# Side-chain variants of a nanobody against mouse lactadherin

The target is the F5/8 type C domain of lactadherin from Mus musculus.

Target sequence: CSEPLGLKNNTIPDSQMSASSSYKTWNLRAFGWYPHLGRLDNQGKINAWTAQSNSAKEWLQVDLGTQRQVTGIITQGARDFGHIQYVASYKVAHSDDGVQWTVYEEQGSSKVFQGNLDNNSHKKNIFEKPFMARYVRVLPVSWHNRITLRLELLGC

Starting nanobody, numbered sequentially along its chain: EVQLVESGGGLVQPGRSLTLSCAASGFTFSTALMGWYRQAPGKQRELVAAILLDRIEYADSVKGRFTISRDNAKNSIYLQMNSLRPEDTALYYCAAHEPGREKNYWGQGTQVTVSS

All structures and effects on binding described here are computed predictions rather than measurements.

## 1. M34→I

If M34→I were made in the starting nanobody, the initial working design, binding would probably be unaffected. Methionine and isoleucine alike only graze target W26 from this CDR1 position, which may explain the indifference. Elsewhere, binder L33, L53 and R55 gain contacts with target F81, K45 and I46 respectively, while binder A95 loses target W26. The mutation is not kept.

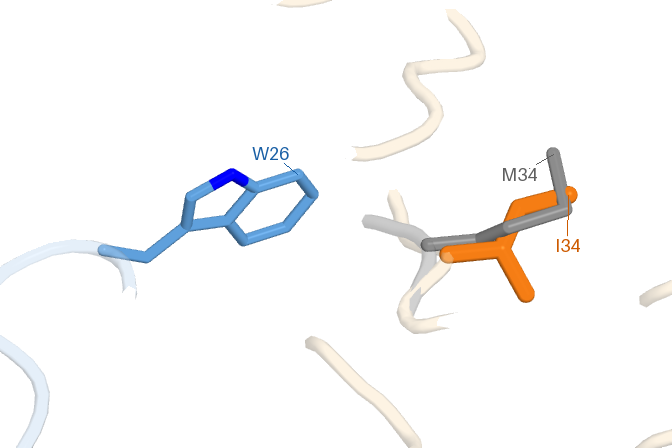
M34→I beside target W26, with the old side chain in gray, the new one in orange and the target in blue. In every panel, a dashed line is a polar contact in that particular model; the description keeps to bonds found in a majority of the models.

## 2. E57→Y

The E57→Y candidate is probably a worse binder. In CDR2, the glutamate lies against target L28 and A30 and hydrogen-bonds to the target backbone at R29 and A30. With tyrosine, the complex cannot be modelled reliably. A large, rigid ring may fit poorly against this loop, and the working design keeps E57.

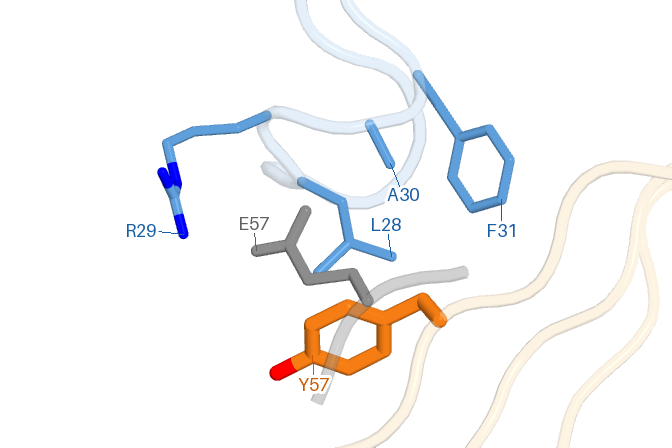
E57→Y with target L28, R29, A30 and F31.

## 3. G100→Y

The predicted effect of G100→Y, judged against the working design, is neutral. This CDR3 glycine only brushes target D80, F81 and H83, whereas tyrosine rests on target G82. Among other shifts, binder E102 gains a hydrogen bond to target H83, but binder L52 and H97 lose their packing on target F81 and T25 respectively. The gains and losses may cancel, and glycine stays.

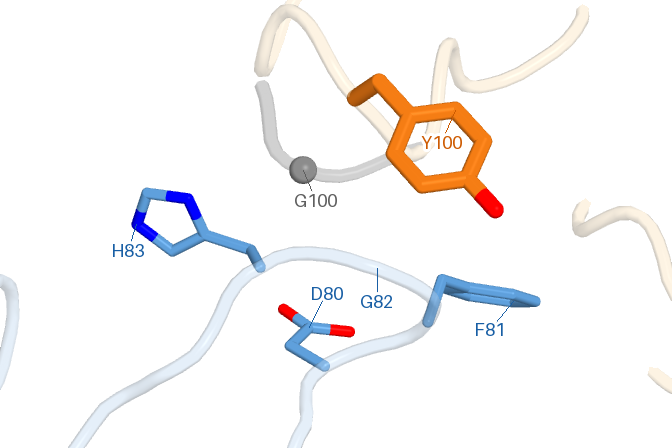
G100→Y with target D80, F81, G82 and H83.

## 4. L33→Q

In brief, the prediction for L33→Q is far worse. The CDR1 leucine sits against the aromatic rings of target W26 and F31, and the glutamine candidate has no dependable placement on the target. A polar amide is costly to bury without hydrogen-bond partners, which suggests that this patch needs a hydrophobic side chain. Leucine is retained.

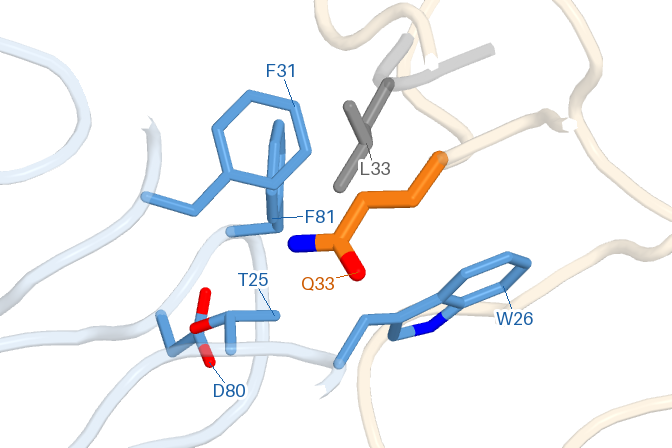
L33→Q with target T25, W26, F31, D80 and F81.

## 5. H97→D

With H97→D, predicted binding goes down sharply. The CDR3 histidine contacts target T25, W26 and F81, bridging separate loops, whereas aspartate leaves the binding mode uncertain. The shorter side chain probably cannot replace the ring's packing, and it would put a negative charge beside aromatic surfaces. The mutation is discarded.

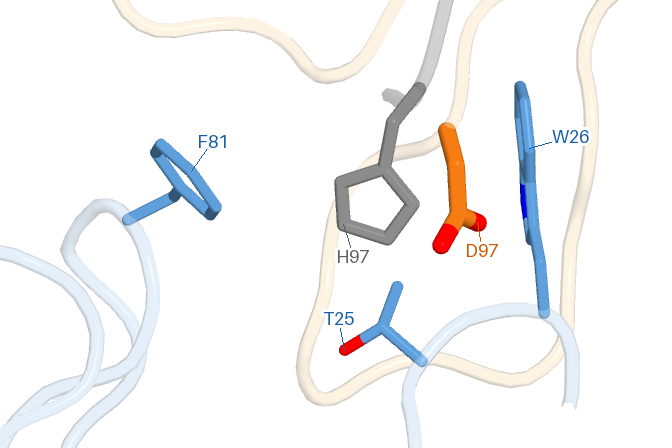
H97→D with target T25, W26 and F81.

## 6. G100→L

The G100→L candidate is expected to bind about as strongly as the working design. Leucine trades glycine's marginal contacts for packing on target G82, and binder H97 and E102 gain hydrogen bonds to target W26 and H83 respectively. As with tyrosine, binder L52 loses target F81 and binder H97 loses target T25. Reaching the target at G82 seems to bring no net benefit, so G100 remains.

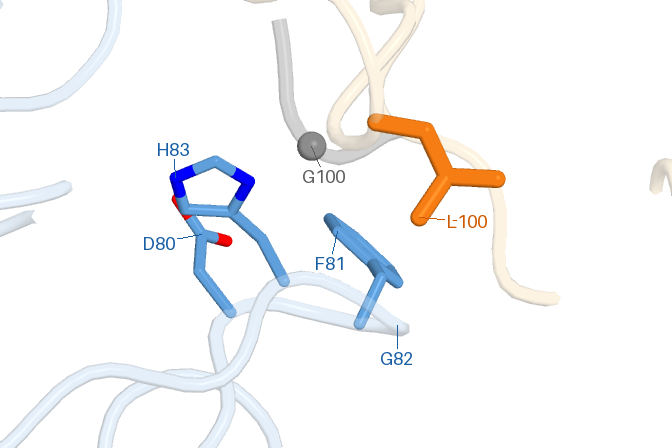
G100→L with target D80, F81, G82 and H83.

## 7. A96→W

If A96→W were made, binding would probably be compromised. Despite its size, tryptophan makes no more than the alanine's glancing contact with target W26. Binder L33 and H97 gain contacts, but binder T31 parts from target K45 and binder A50 from target F31. The added bulk in CDR3 may disturb its neighbours without supplying useful surface, and it is not adopted.

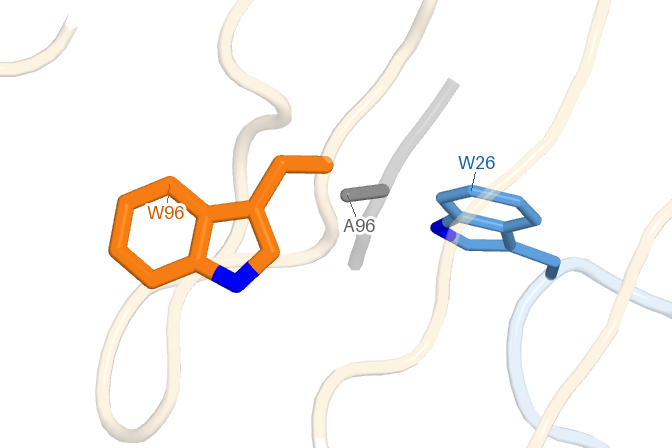
A96→W beside target W26.

## 8. N104→W

N104→W probably yields a much worse binder. The CDR3 asparagine both hydrogen-bonds to target W26 and packs against it, while the tryptophan candidate gives no trustworthy model of the complex. An indole may be too large for this site and unable to reproduce the amide's hydrogen bond. The working design is unchanged.

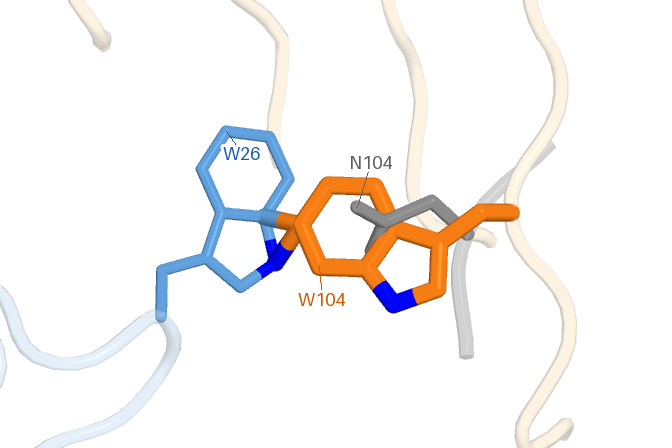
N104→W beside target W26.

## 9. A50→Y

Judged against the working design, the computed effect of A50→Y is a large reduction in binding. The methyl group of this CDR2 alanine nestles against target W26 and F31. With tyrosine, the nanobody cannot be placed with confidence, plausibly because the target's rings leave little room for another. Alanine stays.

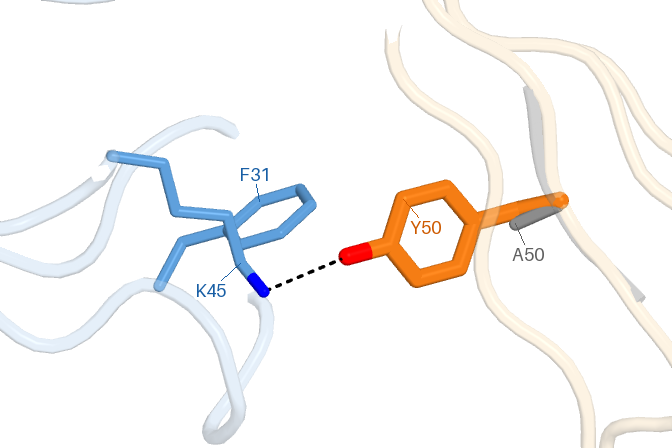
A50→Y with target F31 and K45, the old binder laid onto the new pose.

## 10. M34→F

In a word, the prediction for M34→F is neutral. Phenylalanine, like methionine and isoleucine, scarcely reaches target W26. Binder T31 moves from target K45 to F81 and binder L53 picks up both, while binder H97 and N104 lose some packing. Position 34 appears to contribute little directly, and methionine is kept.

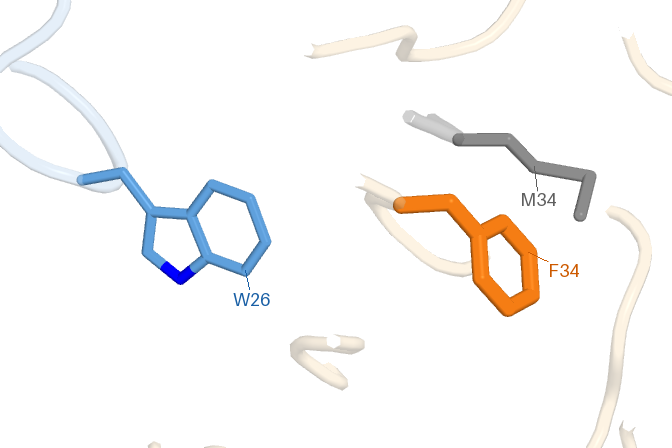
M34→F beside target W26.

## 11. N104→F

With N104→F, predicted binding goes down slightly. Phenylalanine preserves the packing on target W26 but cannot form asparagine's hydrogen bond. Binder A95 and H97 also lose packing, while binder L53 and R55 gain contacts with target K45 and I46 respectively. A ring smaller than tryptophan's seems to be a partial substitute for the amide, and N104 remains.

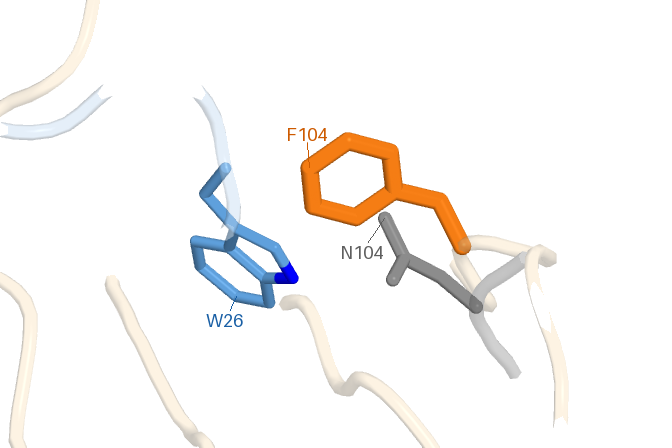
N104→F beside target W26.

## 12. N104→A

The N104→A candidate is expected to bind less strongly than the working design. Alanine removes the amide that meets target W26, and no reliable bound arrangement emerges. Together, the substitutions here suggest a need for a medium-sized side chain that reaches the target's indole, ideally with a hydrogen bond. Asparagine is again retained.

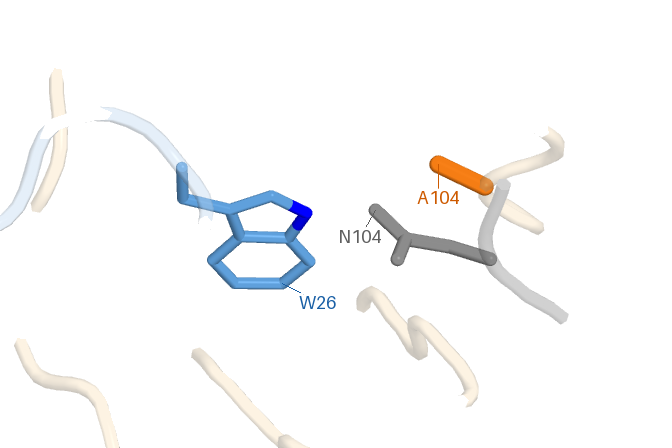
N104→A beside target W26.

## 13. G100→F

If G100→F were made, binding would probably be improved. Where glycine hardly meets the target, phenylalanine lies against target D80, H83 and R146. An aromatic face suits histidine and arginine side chains, which may account for the gain. Tyrosine and leucine settle on target G82 instead, although the contacts do not reveal why such similar rings behave differently. This candidate becomes the working design.

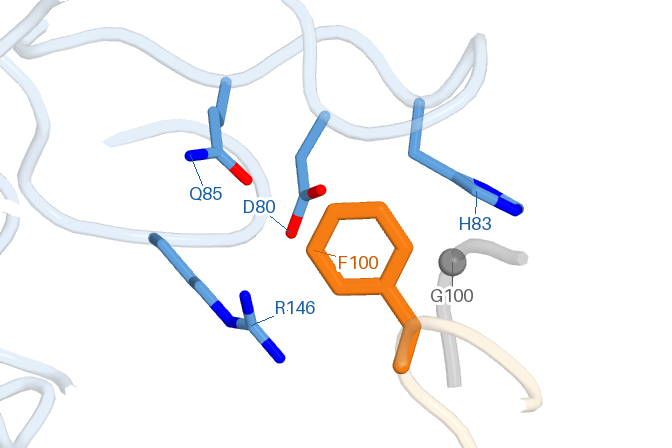
G100→F with target D80, H83, Q85 and R146, the old binder laid onto the new pose.

## 14. F100→T

F100→T is probably a neutral change. Threonine gives up the ring's packing on target D80, H83 and R146 and makes no persistent contact itself. Neighbouring binder R101, however, now packs against and hydrogen-bonds to target H83, and binder L33 gains target F81, while binder H97 and P99 lose contacts. The arginine may compensate, so the ring does not appear indispensable. The working design keeps F100.

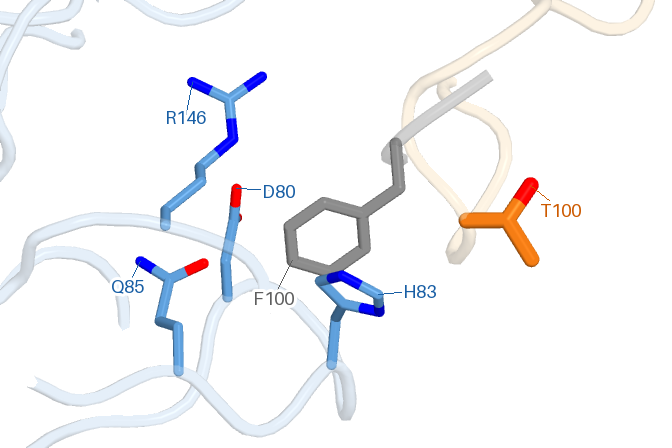
F100→T with target D80, H83, Q85 and R146.

## 15. A96→W

The predicted effect of A96→W, now judged against the working design carrying F100, is a large reduction in binding. Old and new side chains again only skim target W26. Binder H97 loses target T25, and binder R55 gains a hydrogen bond to the backbone of target I46. These modest shifts do not explain so large a penalty, though strain within the nanobody is possible. Alanine stays.

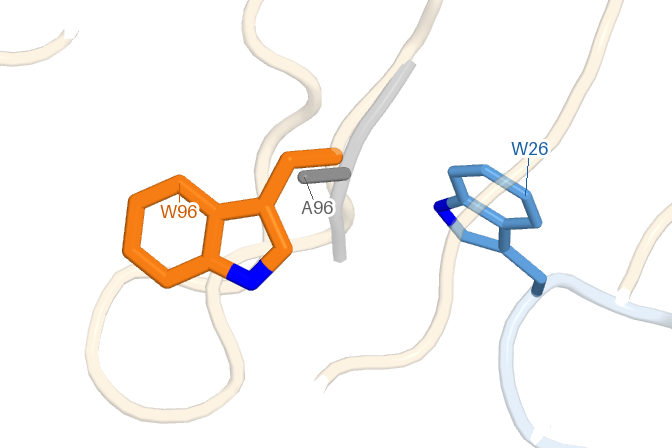
A96→W beside target W26.

## 16. P99→V

Summed up in a word, the prediction for P99→V is better. The CDR3 proline contacts target F81 and H83, whereas valine contacts target D80 and F81. Binder T31 and L53 also close onto target F81, and binder E102 hydrogen-bonds to target H83, although binder N104 loses its packing on target W26. Releasing proline's backbone constraint may let the loop settle while remaining hydrophobic. V99 joins F100 in the working design.

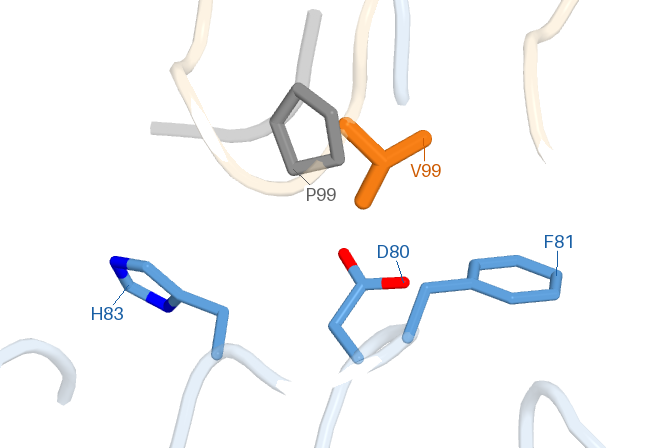
P99→V with target D80, F81 and H83.

## 17. L52→Q

With L52→Q, predicted binding stays put. Glutamine maintains this CDR2 leucine's packing on target F31 and F81, though binder A50 loses target F31. The contrast with the same substitution at binder position 33 suggests that here the methylene groups can touch the rings while the amide remains solvated. Leucine is kept.

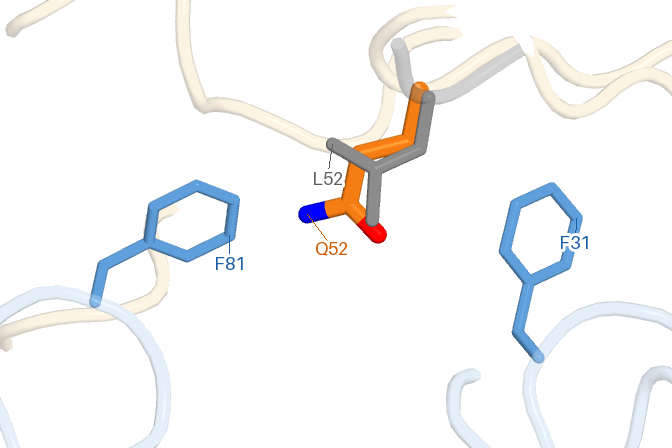
L52→Q with target F31 and F81.

## 18. E57→L

The E57→L candidate is expected to bind more strongly than the working design. Glutamate lies along target L28, R29 and A30 and hydrogen-bonds to the backbone there. Leucine forfeits those bonds and packs against target L28, A30 and F31, a nonpolar patch that plausibly suits a side chain less polar than glutamate and smaller than tyrosine.

CDR3 also adjusts. Binder V99 gains packing on target W33 and a backbone hydrogen bond to target H83, while binder E102 loses its own bond to that histidine. Binder F100 exchanges target G82 for Y23. The mutation is carried forward.

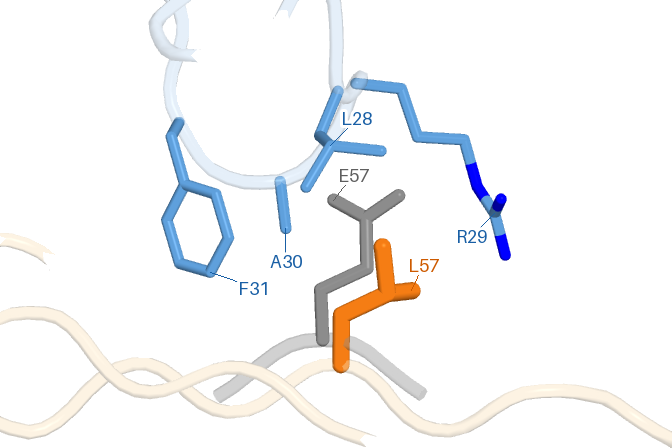
E57→L with target L28, R29, A30 and F31.

## What the target wants from a binder

The best design overall combines G100→F, P99→V and E57→L. Its interface is modelled with confidence, and it is predicted to bind far better than the starting nanobody.

Final sequence: EVQLVESGGGLVQPGRSLTLSCAASGFTFSTALMGWYRQAPGKQRELVAAILLDRILYADSVKGRFTISRDNAKNSIYLQMNSLRPEDTALYYCAAHEVFREKNYWGQGTQVTVSS

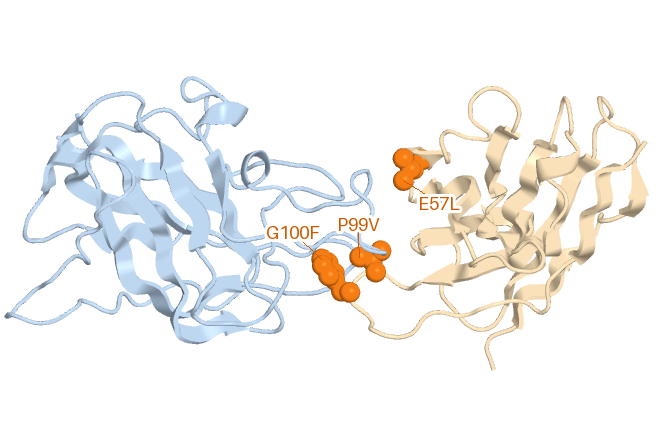
The whole final complex, with the target in pale blue, the binder in pale orange and the mutated side chains L57, V99 and F100 as orange spheres.

The predictions favor a close, largely hydrophobic fit around the target's loop aromatics W26, F31 and F81. Binder L33, Y37, A50, A95 and H97 surround target W26, to which binder N104 adds a hydrogen bond. The preferred side chains are nonpolar at binder position 33, small at 50, histidine at 97 and asparagine at 104. Binder T31, L52, L53 and V99 cover target F81, with glutamine also tolerated at position 52. Binder L47 meets target L28 and binder R55 meets target A30, F31 and I46, but neither position is varied here.

Around this core, the predictions favor a medium aliphatic side chain at binder position 57 and valine over proline at 99. At 100 they prefer phenylalanine to glycine, and in the final model its ring contacts target Y23, W33, H83, Q85 and R146, although threonine fares comparably where it is tested. Binder position 34 is indifferent among the hydrophobic residues examined.

The predictions argue against glutamine at binder position 33, aspartate at 97 and loss of the amide at 104. They also disfavor bulky aromatics at 50, 57, 96 and 104, where the added volume appears difficult to accommodate.